The target, the bacterial ATP-dependent Clp protease adapter protein ClpS, had the sequence: MGPESPDSIPPHGPGNGDGDQDLDIGVVVRPRTRTRKPSMYKVLMLNDDYTPMEFVVHVLERFFAKTRDEATSIMLQVHQRGVGICGVFTYEVAESKVTQVMDLARQNQHPLQCTIEKD

The starting binder, a nanobody, had the sequence: EVQLVESGGRLVRTGGSLRLSCAASGLTSSDYLASWFRQAPGKEREVVADIVESGGVVWHADFVKGRFTISRDNAKNTVYLQMNSLKPEDTAVYYCARRTDGRFNGPYHWGQGTQVTVSS

Structure prediction before any mutation:
Amino acid sequence: MGPESPDSIPPHGPGNGDGDQDLDIGVVVRPRTRTRKPSMYKVLMLNDDYTPMEFVVHVLERFFAKTRDEATSIMLQVHQRGVGICGVFTYEVAESKVTQVMDLARQNQHPLQCTIEKD
Amino acid sequence: EVQLVESGGRLVRTGGSLRLSCAASGLTSSDYLASWFRQAPGKEREVVADIVESGGVVWHADFVKGRFTISRDNAKNTVYLQMNSLKPEDTAVYYCARRTDGRFNGPYHWGQGTQVTVSS
Repeated sequence: MGPESPDSIPPHGPGNGDGDQDLDIGVVVRPRTRTRKPSMYKVLMLNDDYTPMEFVVHVLERFFAKTRDEATSIMLQVHQRGVGICGVFTYEVAESKVTQVMDLARQNQHPLQCTIEKD
Repeated sequence: EVQLVESGGRLVRTGGSLRLSCAASGLTSSDYLASWFRQAPGKEREVVADIVESGGVVWHADFVKGRFTISRDNAKNTVYLQMNSLKPEDTAVYYCARRTDGRFNGPYHWGQGTQVTVSS
């Protein structure tokens, strides 16, 4: 049940779940802000005809902390399936990653596209 | 100038195994990517597997995952496709392909193909 709480009166925490009344025992009347795990987003990289494969590997290493082998595997997935998952982040981080990738691609005159999808 | 010669295709029974080989000659630089494709009668050519020059990273299409394995021996300039648990649906001409252009959709050098036939 809920927040860690005990609670003696706990509740019940949990990795998840709500159900979700916070309990006040005694006379404490302080509002509680509930913290929830933020939604996560995939950053997707899309295939095109012109972006060099080595540029894609570099981007994955630089902006997504991939090893060379991991980046190459994702690059092959993009090449053959049209799309690859670069990483999973909170919304704001995912948008920042997309911006960084697309800015670098445009500076190098590559048409590479990334987008976001809710995980 | 670049020549790719596939070998090893033959008739096998369902559930059988087969190894294809592709020997390359005439390459003046390292290939960037080596691949196997296949084409069944009346169908478009489709990619089966990729392997990068180093041999350290591979990709396999979902329809062969767990059954086929691409590998390479750079000293022999040869790429292999190990095919296990063969099904009648795997019947096709198998083509070796090599790429020296690093673009996503750059051209391939193609072999002549080798016929694999899987009987029930």

Residues are numbered sequentially along each chain, not by an antibody scheme. All structures and effects on binding were computed from predicted complexes, and none was measured.

The site on ClpS comprised a loop, Asn47 to Pro52, and helical residues from Met53 to Val57 and Arg68 to Arg81. The binder's CDR3 ran along the loop and placed Phe104 in a largely hydrophobic pocket formed by target Met53, Val56, Met75, Val78 and His79. CDR2 covered the helical face around target Leu76 and Gln80, while Tyr32 of CDR1 rested against target Met53 and Glu54. Each trial was compared with the parent sequence, meaning the best design up to that point.

Upon the CDR3 replacement R99P, the complex was predicted to form less readily. Binder Arg99 had only grazed target Met53 and His79, yet the proline variant could not be placed reliably on ClpS. Such light contacts did not explain the decline, although proline may have restricted the shape of CDR3 in this sequence.

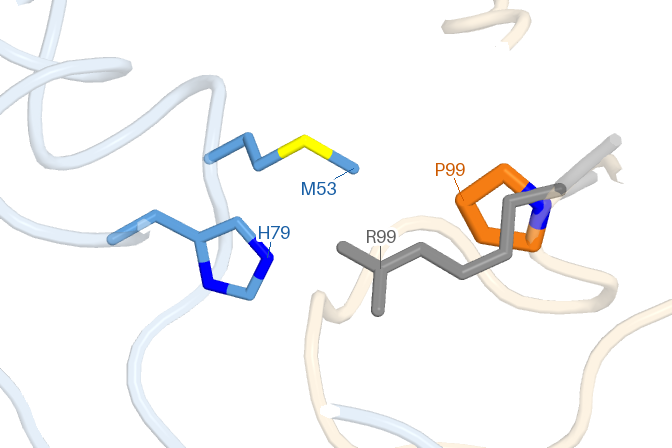
R99P is shown beside target Met53 and His79, with the old side chain in gray, the new one in orange and target residues in blue. These views use one predicted model apiece and draw its polar contacts as dashes; the description keeps to bonds found in a majority of the models.

F104S came out behind the parent sequence in predicted binding. The binder's phenyl ring had contacted the pocket lining as well as target Asp48 and Thr51, while its backbone hydrogen-bonded to Thr51 and His79. The serine variant had no dependable binding mode, probably because a small polar side chain left the nonpolar cavity unfilled.

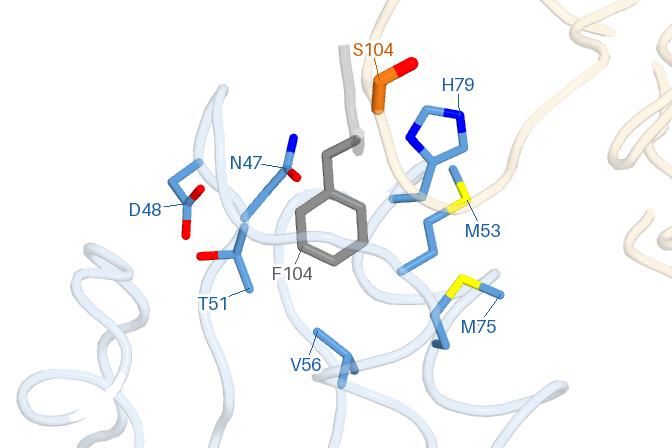
F104S is laid onto the parent's pose among target Asn47, Asp48, Thr51, Met53, Val56, Met75 and His79.

L33M, in CDR1, left the computed stability of the complex about the same. Binder Leu33 had brushed target Met53, Leu76 and His79. Methionine settled against His79, which also gained a hydrogen bond from binder Arg99. The added contacts brought no evident advantage, and leucine was kept.

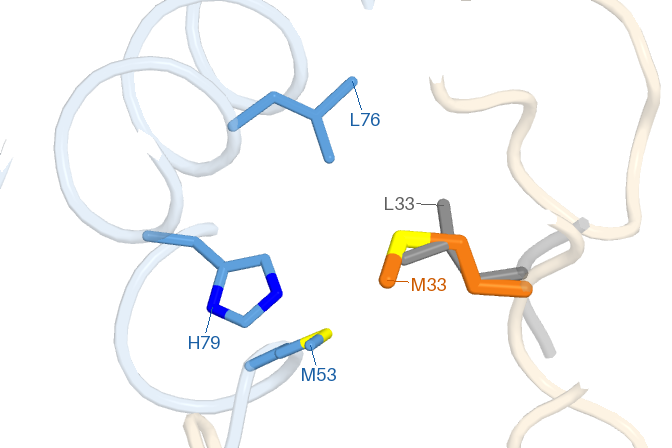
L33M is shown with target Met53, Leu76 and His79.

The next replacement was R103Y, in CDR3, and the predicted outcome for binding was a decline. Binder Arg103 had lain loosely along target Asp49 to Met53, whereas the tyrosine variant's position was uncertain. A flexible, positive side chain may have suited this partly acidic loop better than a neutral ring, although no salt bridge was seen.

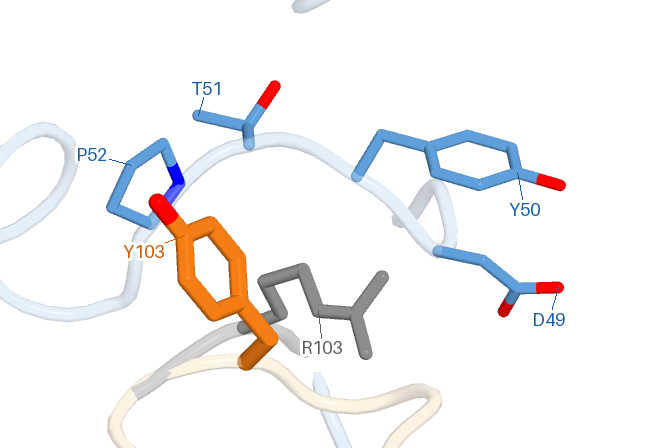
R103Y is shown with target Asp49, Tyr50, Thr51 and Pro52.

With N105Y, also in CDR3, the complex was expected to form less readily. Binder Asn105 had rested on target Asp49 and hydrogen-bonded both to it and to the backbone of Asp48. No trustworthy complex emerged with tyrosine, whose bulky ring presumably could not reproduce the close polar contacts of a short amide.

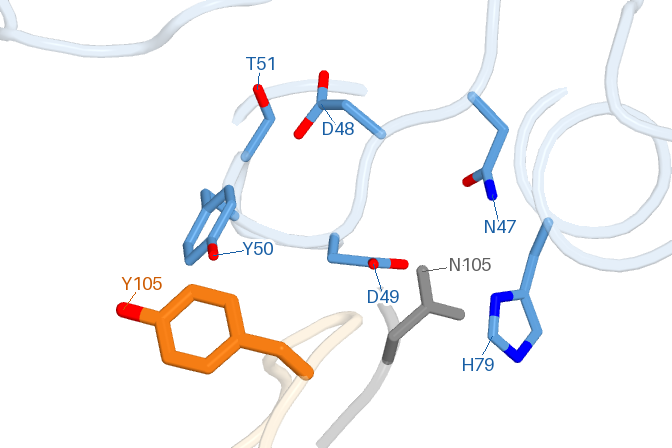
N105Y is shown with target Asn47 to Thr51 and His79.

G102W fell behind the parent sequence in the prediction. In CDR3, Gly102 had made a backbone-to-backbone hydrogen bond with target Met53, and the tryptophan variant found no well-defined placement. Such a bond brings two main chains close together, which probably left little room for an indole.

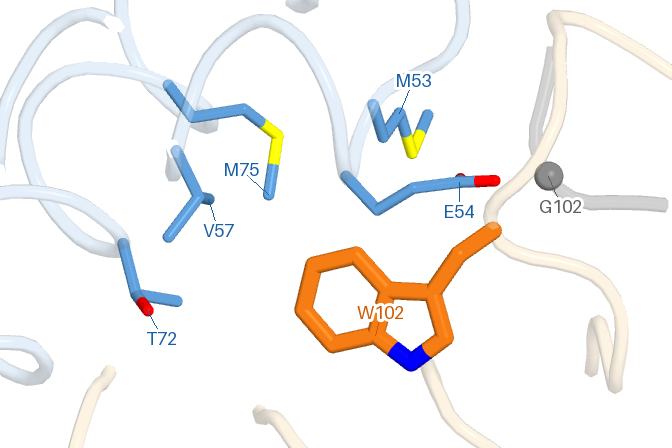
G102W is shown with target Met53, Glu54, Val57, Thr72 and Met75.

F104V destabilized the modelled complex. The binder, previously seated with Phe104 in the pocket, could no longer be positioned with confidence. Hydrophobicity alone therefore seemed insufficient, since valine is nonpolar but is short and branches next to the backbone.

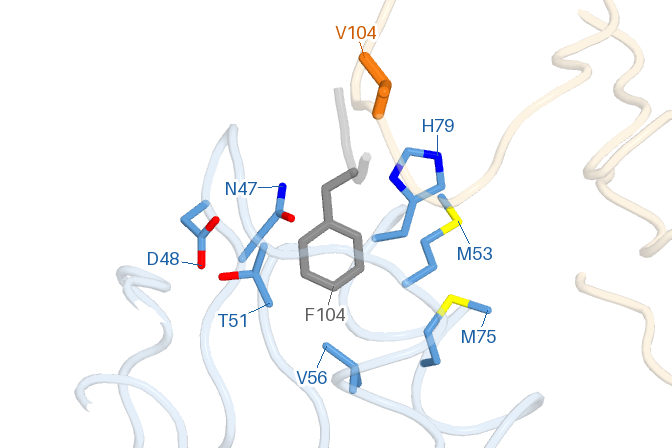
F104V is laid onto the parent's pose among target Asn47, Asp48, Thr51, Met53, Val56, Met75 and His79.

The replacement F104M followed, and the outcome was a large improvement in predicted binding. Binder Met104 kept the backbone hydrogen bonds to target Thr51 and His79 and still pressed against Thr51, Met53, Val56, Met75, Val78 and His79, though no longer Asp48. Its neighbour Asn105 gained hydrogen bonds to target Asn47 and His79, while binder Trp59 lost its packing against target Arg81. A long, flexible, nonpolar chain may have fitted the pocket more easily than a rigid ring, letting the adjoining residues settle. This variant became the parent sequence.

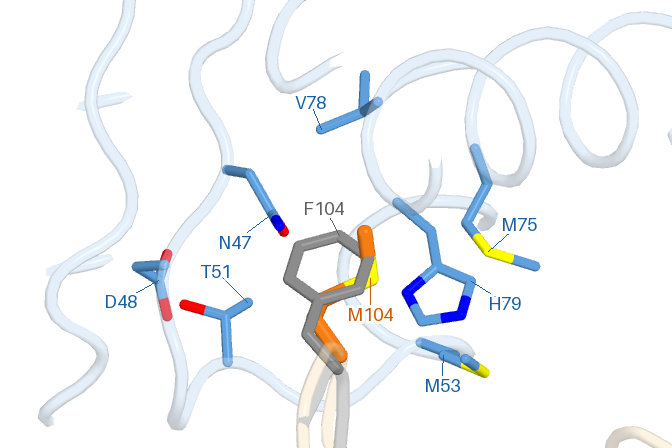
F104M is shown with target Asn47, Asp48, Thr51, Met53, Met75, Val78 and His79.

When R103Y was made in the new parent, the complex was again predicted to form less readily. Binder Arg103 now leaned on target Tyr50, and tyrosine contacted both Tyr50 and Pro52. Binder Asp50 and Trp59 also gained packing against target Leu76 and Arg81, respectively. These gains did not explain the decline, which may have reflected the lost charge or flexibility.

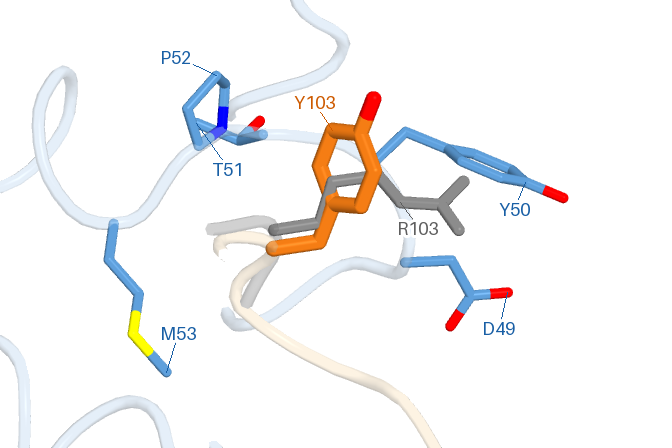
R103Y is shown along target Asp49 to Met53.

Tested together, E53L, V58T and R103W came out behind the parent sequence in computed binding. In CDR2, position 53 made no lasting target contact with either side chain, and position 58 only skimmed target Leu76 throughout. Binder Trp103 spread from target Tyr50 onto Thr51 and Pro52, while Asn105 lost its hydrogen bond to target His79. The indole may have disturbed CDR3, but this trial could not separate the three replacements.

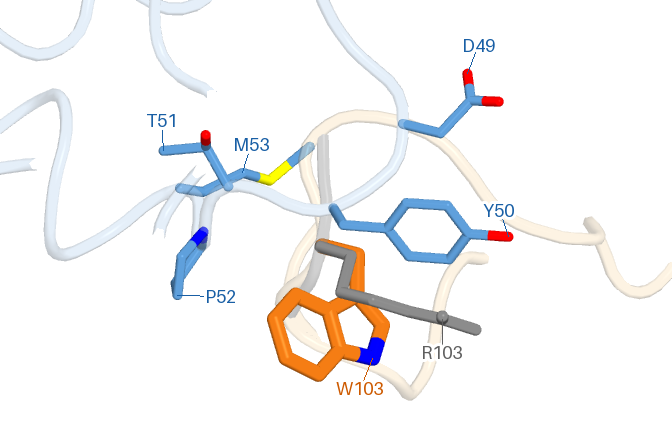
R103W is shown along target Asp49 to Met53.

G55N, in CDR2, stabilized the predicted complex. Binder Gly55 had made no persistent contact, whereas asparagine hydrogen-bonded to target Thr72. Across the interface, binder Asn105 gained a main-chain hydrogen bond with target Asp49. The new amide appeared to supply a partner for a hydroxyl group at the edge of the site, and it was carried forward with Met104.

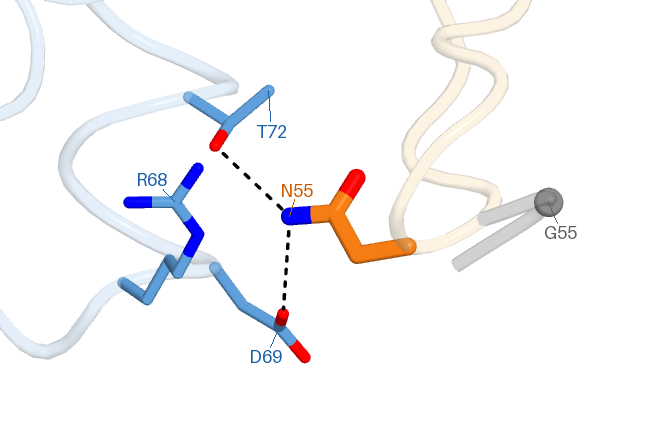
G55N is shown with target Arg68, Asp69 and Thr72, the earlier binder being laid onto the new pose.

D50Y, R99Y and N105V were then combined, and predicted binding declined sharply. In the parent, Asp50 of CDR2 had hydrogen-bonded to target Gln80, and Arg99 had lightly touched target Met53 and His79. Binder Asn105 had held a hydrogen-bond network with target Asn47, Asp48, Asp49 and His79. The variant yielded no reliable arrangement on the target. Valine's side chain cannot hydrogen-bond, and two new rings may have crowded the interface, but no single replacement could be blamed.

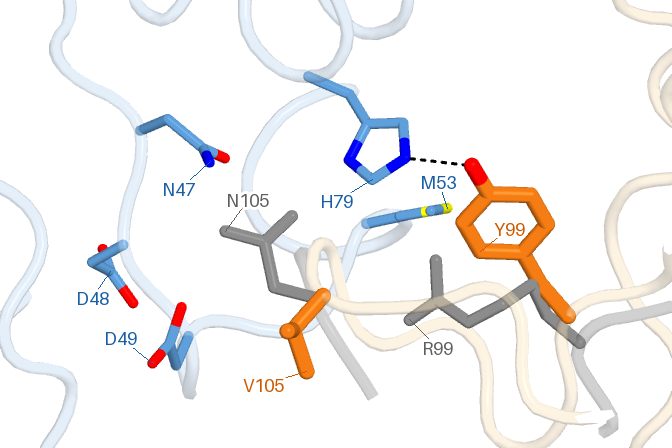
N105V and R99Y are shown with target Asn47, Asp48, Asp49, Met53 and His79.

Upon R103W alone, the complex was predicted to form far less readily. Tryptophan again extended the contact from target Tyr50 to Thr51 and Pro52, and binder Asn105 lost its main-chain bond to target Asp49. Here the penalty belonged to tryptophan itself. As with tyrosine, broader packing apparently did not make up for what arginine had provided.

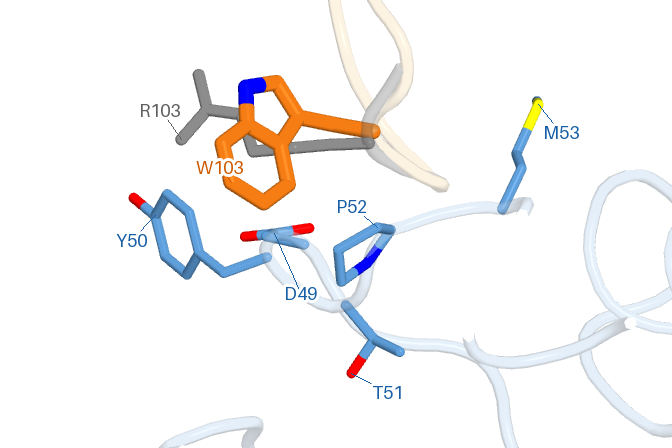
R103W is shown with target Asp49, Tyr50, Thr51, Pro52 and Met53.

D50S, S54G and Y108H together came out about level with the parent sequence in the prediction. Binder Ser50 kept the hydrogen bond to target Gln80 without aspartate's packing, and position 54 stayed clear of the target. In CDR3, His108 lacked tyrosine's hydrogen bond to target His79, and Asn105 lost its bonds to target Asp49. In return, binder Leu33 met target Leu76, while Trp59 and Arg99 hydrogen-bonded to target Gln77 and His79, respectively. Gains and losses may have cancelled, and the parent was retained.

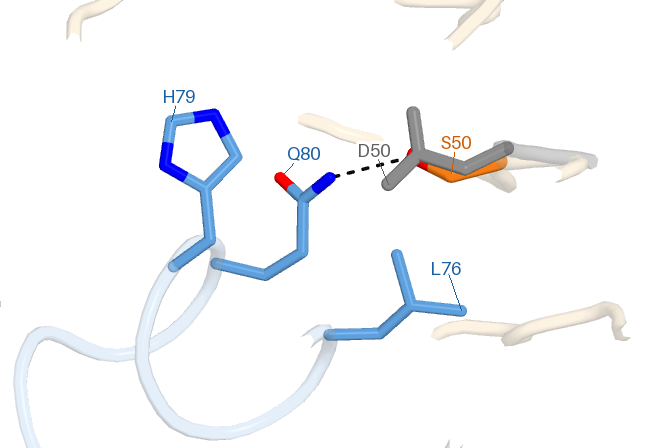
D50S is shown with target Leu76, His79 and Gln80.

The combination of E53L, S54E and R99P stabilized the modelled complex. Where Ser54 had made no stable contact, the binder's new Glu54 formed a salt bridge with target Arg68, despite lying near the like charge of the target's own Glu54. Binder position 53 remained out of contact, Pro99 only grazed target Met53, and Asn105 lost its main-chain bond to target Asp49. The salt bridge was a plausible source of the gain, but no variant isolated it. Proline, unfavorable alone in the starting design, was either tolerated here or outweighed. All three replacements entered the parent sequence.

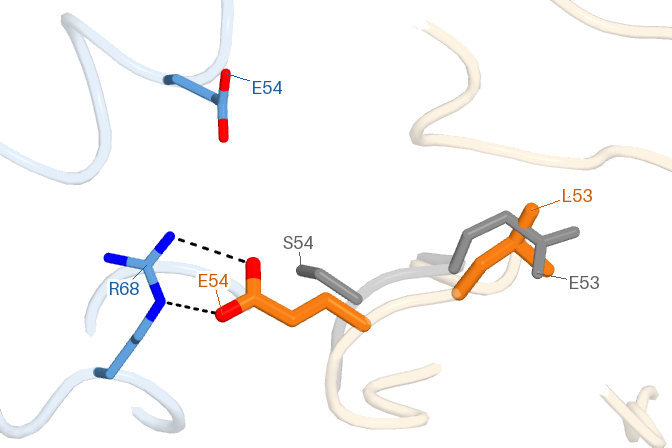
S54E and E53L are shown with target Glu54 and Arg68.

V52A, N55S and R103W were introduced next, with a large decline in expected binding. In CDR2, Val52 had lain against target Thr72 and Leu76, whereas alanine scarcely reached Thr72. Binder Ser55 lost asparagine's hydrogen bond to that threonine, and Trp103, like arginine, contacted target Tyr50. Binder Lys65 no longer sat near the like-charged target Arg81, to no apparent benefit. The shortened CDR2 side chains may have contributed, although tryptophan alone had already proved very costly.

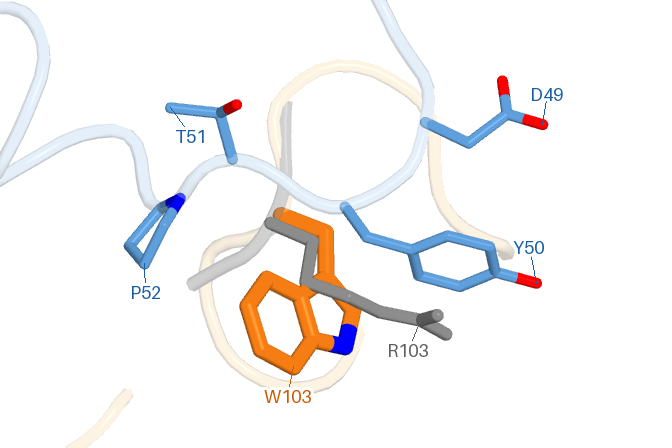
R103W is shown with target Asp49, Tyr50, Thr51 and Pro52.

With R103Y, M104Q and G106Y, the complex was predicted to form much less readily. Binder Gln104 hydrogen-bonded to target Asn47 and His79, but of methionine's packing partners it kept only His79, and the backbone bond to Thr51 disappeared. Binder Tyr103 added contact with target Pro52, while Tyr106 lost glycine's faint contact with target Asp49. Glutamine resembles methionine in length, so its polarity probably suited the pocket poorly, though its share of the decline was not isolated. The parent sequence stood.

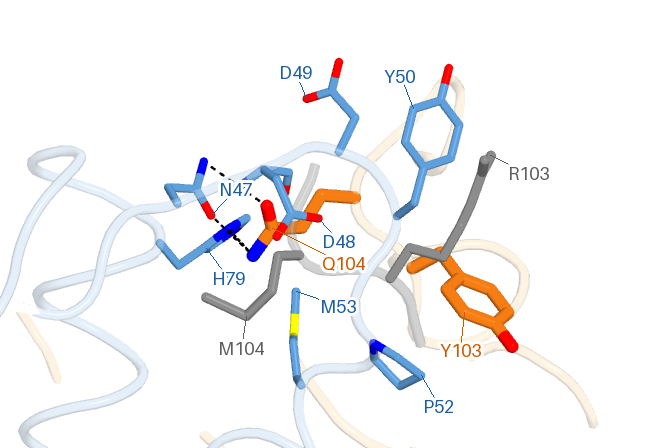
M104Q and R103Y are shown with target Asn47 to Tyr50, Pro52, Met53 and His79.

The best design overall carried E53L, S54E, G55N, R99P and F104M. Its interface was modelled with confidence, and its predicted binding was far better than that of the starting nanobody.

Its sequence was: EVQLVESGGRLVRTGGSLRLSCAASGLTSSDYLASWFRQAPGKEREVVADIVLENGVVWHADFVKGRFTISRDNAKNTVYLQMNSLKPEDTAVYYCARPTDGRMNGPYHWGQGTQVTVSS

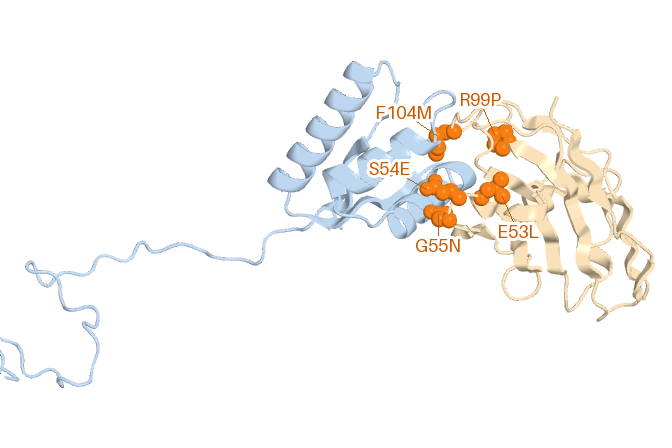
The whole final complex is shown with the target in pale blue, the binder in pale orange and side chains that differ from the start as orange spheres.

The predictions favored, above all, a long, flexible, nonpolar side chain at binder position 104, facing target Met53, Val56, Met75 and Val78. Methionine ranked well above phenylalanine, and serine and valine below it. Around this anchor they favored Gly102 for a close backbone approach to target Met53, Arg103 against target Tyr50, and the small amide of Asn105 beside target Asp49. On the helical face, they favored a hydrogen-bonding Asn55 opposite target Thr72 and, less certainly, an acidic residue at binder position 54 near target Arg68. Binder Val52, Val57 and Trp59 supplied the nonpolar packing there, though none was tested alone. The replacements to avoid were short or polar side chains in the pocket and aromatic rings at binder positions 102, 103 and 105, even where a ring touched more of the target.